Substitutions in a minibinder against YoeB

The target is the bacterial endoribonuclease YoeB: MRLVFEDQGWEDYTSWLKNDRKMLARINRLIEDVKRDPFTGIGKPEPLKYHLPGVWSRRIDDEHRLVYLVTDKEVVILAARYHY

The starting binder is: SEEEIKKEAEELGKELEEAMEEVEEEYPEEAKKEVEELKKVIEEYKAKGVGAFIDAMLEVAVKLYQIISDKQNLELKFKVLRIFVRLNFLVRRQ

Here is the predicted structure of the unmutated complex.
């Protein structure tokens, strides 16, 4: 499946490079595992609440989540940190 | 804090209303009737407390996305998805 970053997802992802390289390494491991199998693996994957079809979440840590959309062709990164 | 959650919910409500107007304008024949109903849902629940308002907005965002999910306007689709994700984060804070 193709990996796509939506603008917010890309902004979140690159923000960790500036502030916390260990967090970025964790996110990279999560993304690789999402590409392998979007629905099972590390980070306790679960559908996002109120179940918009194909929108899933994995834990980066206690606060932060990787949020992604799964289609038949793509995994789209929507968020890679907690937001207000 | 409850005040911060309420302020964020009001901001997201405005963003969702803007997205609904955009969908209505872009796809008037397909969306106008459904968007009018979604607007009524938002207005009805706005006065019923912040929790009910957030839940209503989540359901509206899902339905709005369903209207546009097969359309080619990626910017609009991702705008709705971002609102949905932010609302989900807001539910977590409650």
């Amino acid at each position: 499946m193709r990996l796509v970053f939506e603008d917010q997802g890309w902004e979140d992802y690159t923000s960790w490079l500036k502030n916390d390289r260990k967090m970025l390494a964790r996110i990279n491991r999560l993304i690789e595992d999402v590409k392998r199998d979007p629905f099972t693996g590390i980070g306790k994957p679960e559908p996002l609440k109120y179940h918009l079809p194909g929108v899933w979440s994995r834990r980066i840590d206690d606060e932060h989540r990787l949020v992604y959309l799964v289609t038949d062709k793509e995994v789209v990164i929507l968020a890679a940190r907690y937001h207000y | 804090s409850e005040e911060e959650i309420k302020k964020e919910a009001e901001e997201l409500g405005k963003e969702l209303e803007e997205a609904m107007e955009e969908v209505e304008e872009e796809y008037p024949e397909e969306a106008k009737k459904e968007v009018e109903e979604l607007k009524k849902v938002i207005e009805e629940y706005k006065a019923k407390g912040v929790g009910a308002f957030i839940d209503a907005m989540l359901e509206v965002a899902v339905k709005l996305y369903q209207i546009i999910s097969d359309k080619q306007n990626l910017e609009l689709k991702f705008k709705v998805l971002r609102i949905f994700v932010r609302l989900n984060f807001l539910v977590r804070r409650q």

Every structure here, and every gain, loss or neutral effect, is a computational estimate rather than a measurement.

Q: What do E34Y and F78K do to the starting binder?

A: Predicted affinity falls sharply. The binder's Phe78, on helix 4, lies against YoeB's Glu6, Val76 and Leu78, while its Glu34, on helix 2, has no stable contact. Lysine plausibly suits that largely hydrophobic patch poorly, but the mutant cannot be placed reliably, and either substitution could contribute.

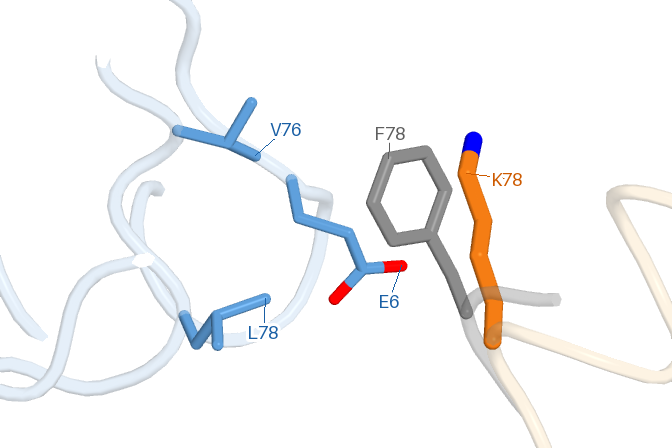
F78K beside the target's Glu6, Val76 and Leu78, with the old side chain gray, the new one orange and target residues blue. Here and below, any dashes link polar atoms that lie close in one sampled model; some don't hold up in repeat predictions, and the text doesn't count them.

Q: How does F89I fare?

A: It brings a predicted loss, with no dependable binding geometry. Phe89, on binder helix 4, touches the target's Val67, Ala79, Tyr82 and His83, and its backbone hydrogen-bonds to that tyrosine. Isoleucine is also hydrophobic, but probably cannot cover the same surface as the ring.

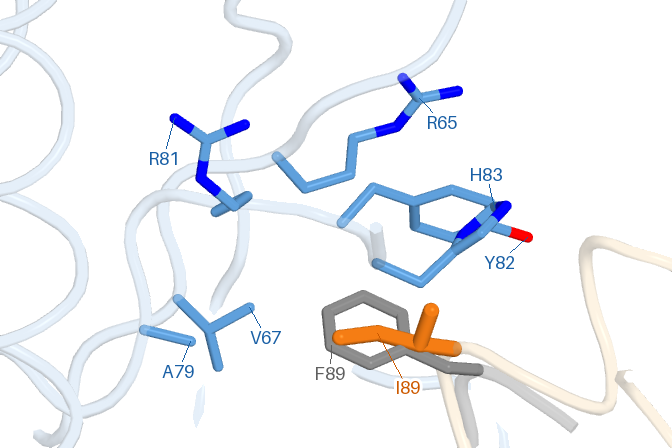
F89I with the target's Val67, Ala79, Tyr82 and His83.

Q: What follows from V50I, R86K and N88T?

A: The modelled interface deteriorates, and the binder's placement becomes uncertain. Of these binder positions, only Asn88 on helix 4 steadily engages YoeB, touching its Leu48 and hydrogen-bonding to its Lys49 backbone. The shorter threonine may not reach that backbone, though its effect is not isolated.

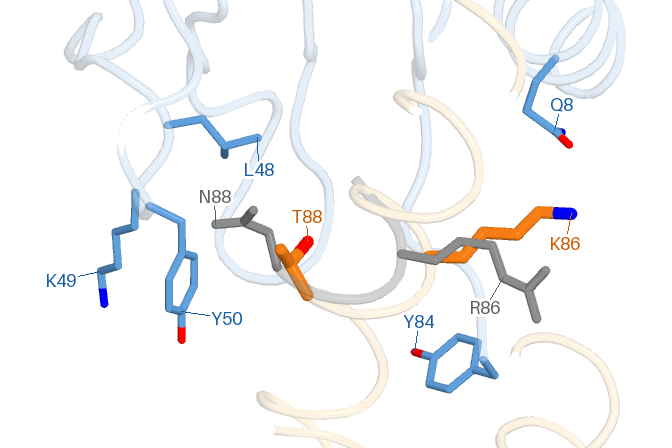
N88T and R86K with the target's Gln8, Leu48, Lys49 and Tyr50.

Q: What if F89I is paired with R93L?

A: By the model, this mutant is less likely to bind and has no clear docking position. The binder's Arg93, late in helix 4, rests against YoeB's Tyr82 and Tyr84, as arginine often does with aromatic rings. F89I is already unfavorable alone, so leucine's share is unknown.

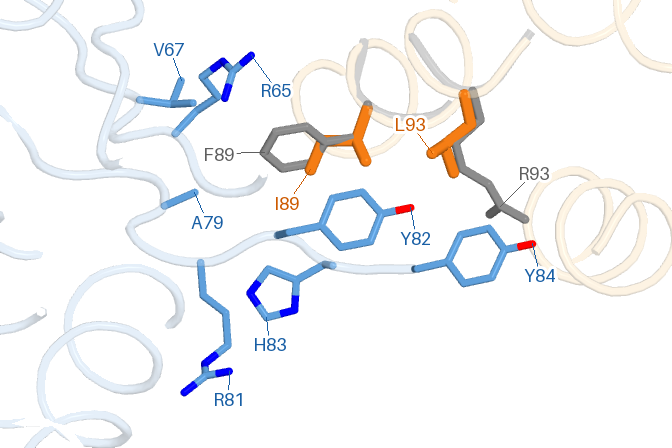
F89I and R93L with the target's Val67, Tyr82, His83 and Tyr84.

Q: What is the effect of L74I?

A: Predicted affinity rises, and this mutant becomes the parent sequence for what follows. Neither side chain at this helix 4 position holds a steady target contact, and the binder's Leu81 stops touching YoeB's Leu52. The contacts do not explain the gain.

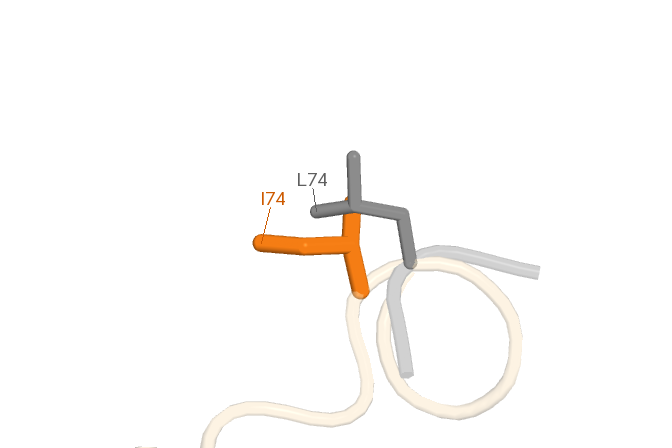
L74I, with no target residue near enough to be drawn.

Q: How does the parent sequence respond to F78R?

A: There is a large predicted loss, and no reliable bound arrangement emerges. Arginine could pair with the target's Glu6, but it replaces a ring that also covers the target's Val76 and Leu78. In this background, that hydrophobic packing appears to matter more.

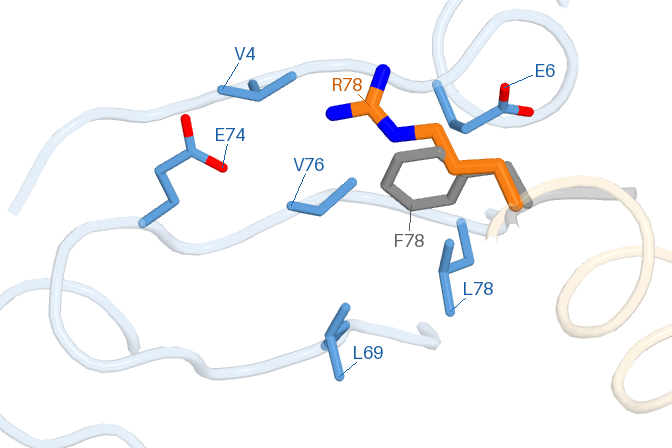
F78R with the target's Glu6, Leu69, Val76 and Leu78.

Q: What comes of G13V with F84Y?

A: The modelled interface improves, and both substitutions enter the parent sequence. Phe84, on binder helix 4, lies against YoeB's Leu48, Tyr50 and Leu52. Its replacement touches the target's Leu48, Leu52 and Val55 and hydrogen-bonds to the backbone of its Lys49 and Tyr50. The binder's Asp55 gains a salt bridge to that lysine and packing against that tyrosine, and the binder's Val91 also reaches the lysine. A hydroxyl that satisfies exposed loop backbone is a plausible cause, but an indirect effect of G13V, on helix 1 and out of steady contact, cannot be excluded.

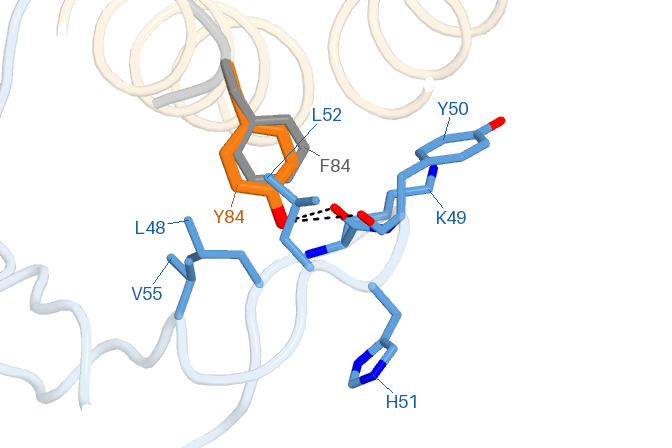
F84Y with the target's Leu48, Lys49, Tyr50, Leu52 and Val55.

Q: How do D55E and N88Y compare with the parent sequence?

A: Predicted affinity falls. On binder helix 3, Glu55 hydrogen-bonds to YoeB's Tyr50 but lacks aspartate's salt bridge to its Lys49. The binder's Tyr88 touches the target's Leu48 and Lys49 without asparagine's backbone hydrogen bond. Both larger side chains seem to miss polar partners that the shorter ones meet.

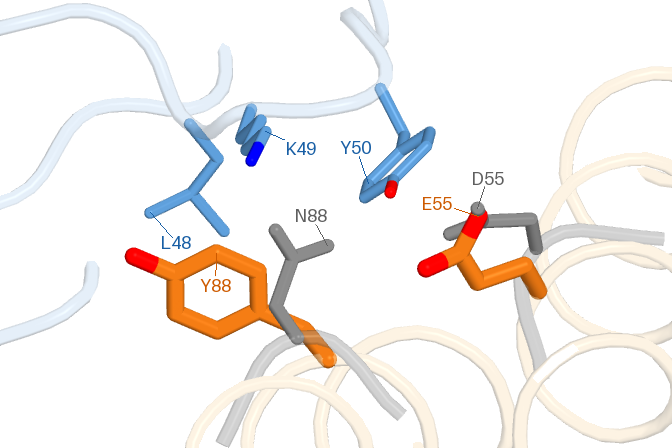
N88Y and D55E with the target's Leu48, Lys49 and Tyr50.

Q: What happens with L58V and Y84L?

A: The modelled interface deteriorates badly. Val58, on binder helix 3, still touches YoeB's Tyr50, but the binder's Leu84 retains only the target's Leu52 and has no hydroxyl to bond with the loop backbone. The binder's Asp55 loses its contacts too, and a new salt bridge from its Arg92 to YoeB's Glu46 does not compensate. Y84L looks the likelier cause, though it is not tested alone.

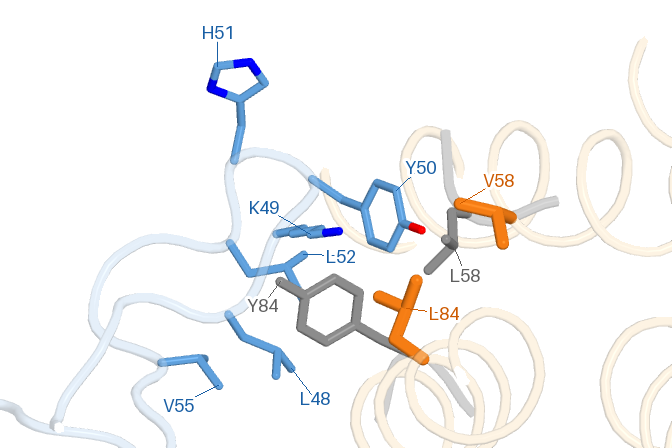
Y84L and L58V with the target's Leu48, Tyr50, Leu52 and Val55.

Q: What do D55F, F89A and R93K do together?

A: The result is a predicted loss. The binder's Phe55 touches YoeB's Tyr50 but cannot form a salt bridge. Its Ala89 keeps the target's Tyr82 while giving up the target's Arg65, Val67, Ala79 and His83. Its Lys93 preserves arginine's packing and adds a hydrogen bond to the backbone of YoeB's Tyr84, so the cost probably comes from the other substitutions.

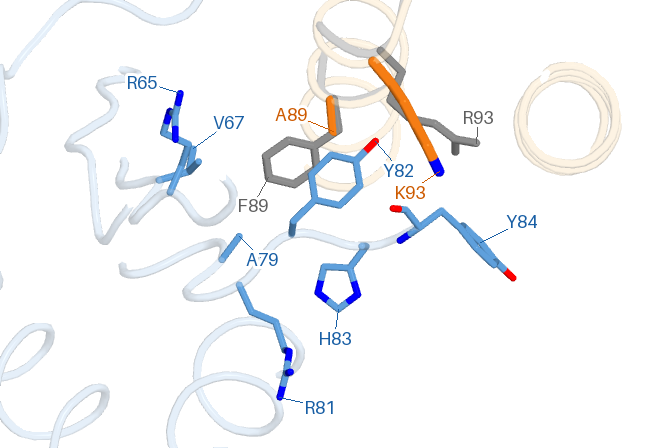
F89A and R93K with the target's Arg65, Val67, Tyr82, His83 and Tyr84.

Q: What about D55E, L58R and V62L?

A: This mutant is far less likely to bind, by the model, and its position on YoeB is unresolved. In the parent sequence, these helix 3 residues face the target's Lys49, Tyr50 and Leu52. Larger side chains may crowd that loop, and arginine puts charge where leucine meets an aromatic ring, but the effects cannot be separated.

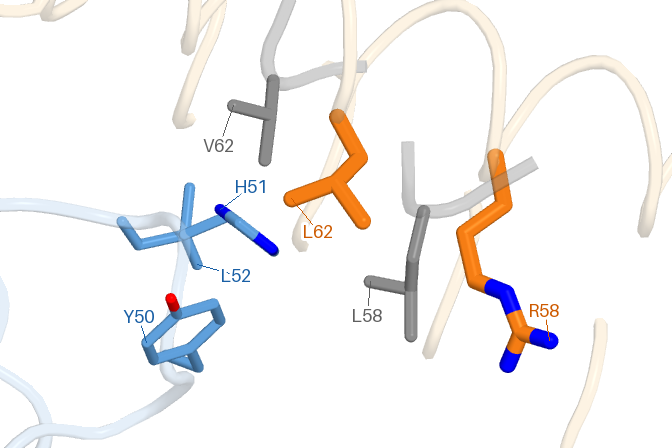
V62L and L58R with the target's Tyr50, His51 and Leu52.

Q: How does a mutant carrying D55G, F78D and L81E fare?

A: Predicted affinity falls steeply, leaving no trustworthy complex. The binder's Phe78 and Leu81 both touch YoeB's Leu78, so the substitutions would bring acids to a hydrophobic strand surface near the target's acidic Glu6. Burying those charges is probably costly, and glycine also removes the salt bridge to YoeB's Lys49.

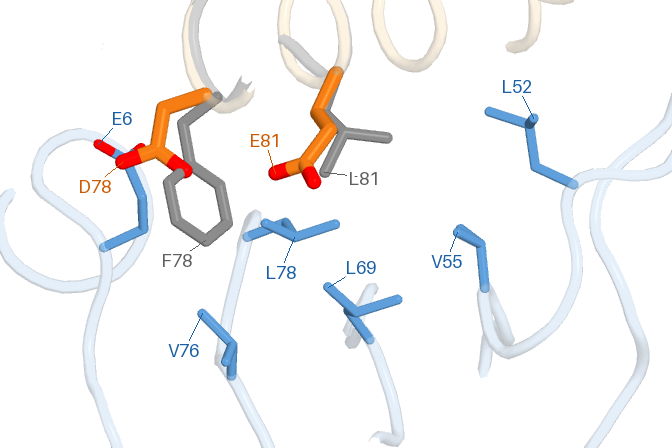
F78D and L81E laid onto the parent sequence's pose, with the target's Glu6, Leu69, Val76 and Leu78.

Q: What results from V85W and N88E?

A: The predicted loss is large, and the model cannot settle on a placement. Val85, on binder helix 4, sits against YoeB's Val67, where tryptophan may be too bulky. Glutamate lacks the amide with which the binder's Asn88 bonds to the target's Lys49 backbone. Either change could be responsible.

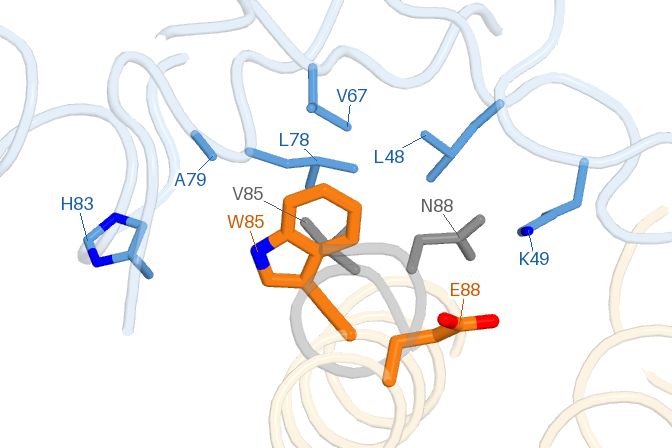
V85W and N88E with the target's Leu48, Lys49, Val67 and Leu78.

Q: What does N88M do?

A: The modelled interface deteriorates greatly. Methionine touches YoeB's Lys49 but gives up the hydrogen bond to its backbone and the contact with the neighboring Leu48. The binder's Tyr84 also loses its bond to the target's Tyr50 backbone, and its Phe89 leaves the target's Val67. Asparagine seems to help hold this particular arrangement together.

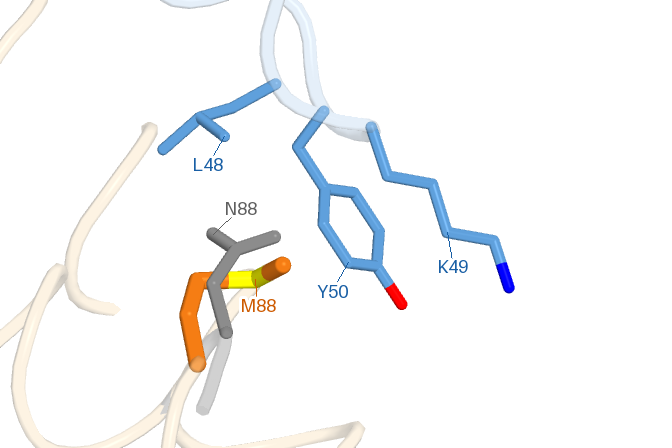
N88M with the target's Leu48, Lys49 and Tyr50.

Q: How does K63Q compare?

A: Predicted affinity is essentially unchanged, and the parent sequence stays as it is. Neither lysine nor glutamine at this helix 3 position makes lasting contact with YoeB, which fits a neutral result.

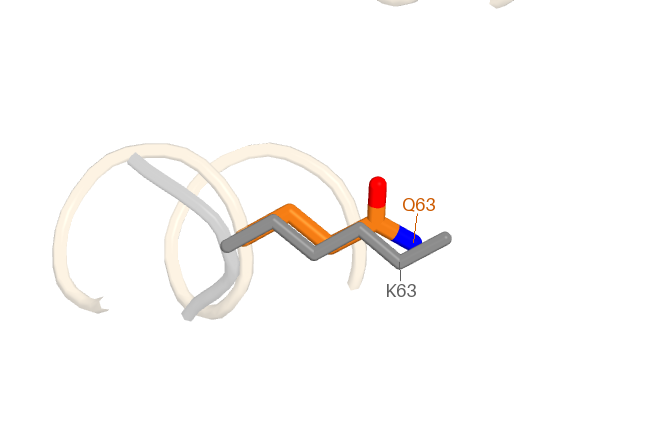
K63Q, with no target residue close enough to be shown.

Q: What happens when F78R, Y84F and N88M are combined?

A: There is a large predicted gain, and all three are kept, although F78R and N88M are each strongly unfavorable alone. The binder shifts on YoeB. Its Arg78 forms a salt bridge with the target's Glu6 and still touches the target's Val76. Its Phe84 and Met88 both lie against YoeB's Tyr50, without the backbone hydrogen bonds of their predecessors. On helix 3, the binder's Tyr65 and Gln66 now bond to the backbone of YoeB's Pro53 and His51, respectively, while the binder's Asp55 and Val85 lose their contacts. The shift plausibly accommodates arginine and methionine, perhaps because removing the hydroxyl at binder position 84 releases the earlier arrangement, but no single substitution can take the credit.

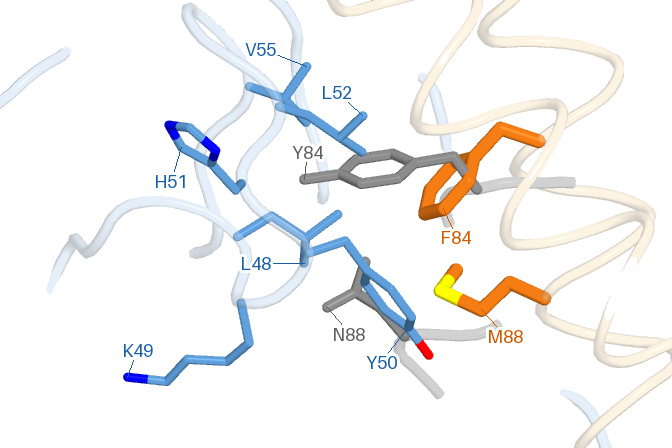
Y84F and N88M with the target's Leu48, Lys49, Tyr50 and Leu52.

The best design overall carries G13V, L74I, F78R and N88M, with its original Phe84 restored. Its predicted affinity is far above that of the starting binder, and its interface is modelled with confidence.

Its sequence is: SEEEIKKEAEELVKELEEAMEEVEEEYPEEAKKEVEELKKVIEEYKAKGVGAFIDAMLEVAVKLYQIISDKQNIELKRKVLRIFVRLMFLVRRQ

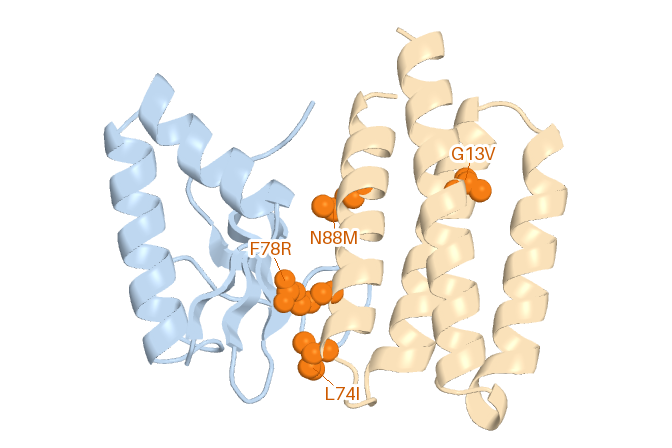
The whole final complex, with YoeB pale blue, the binder pale orange and side chains that differ from the start as orange spheres.

The predictions favor a binder that covers YoeB's Leu48, Tyr50 and Leu52 with hydrophobic side chains: an aromatic ring at position 84, supported by Leu58, Val62 and, in the final arrangement, Met88. They also favor hydrogen bonds to that target loop's backbone, from the binder's Tyr84 and Asn88 in one arrangement or its Tyr65 and Gln66 in the other. Along helix 4, the best design sets Leu81 on the target's hydrophobic strands, pairs Arg78 and Arg82 with YoeB's Glu6, and places the broad side chains of Phe89, Arg92 and Arg93 against the target's aromatic C-terminus.

The predictions disfavor mutants that lose the ring at binder position 84 or 89, carry acids at 78 and 81, or add bulk at 58, 62 or 85, although most of that evidence comes from combined substitutions. Binder positions 78, 84 and 88 are best chosen together: phenylalanine, tyrosine and asparagine suit one modelled arrangement, while arginine, phenylalanine and methionine suit the more favorable one.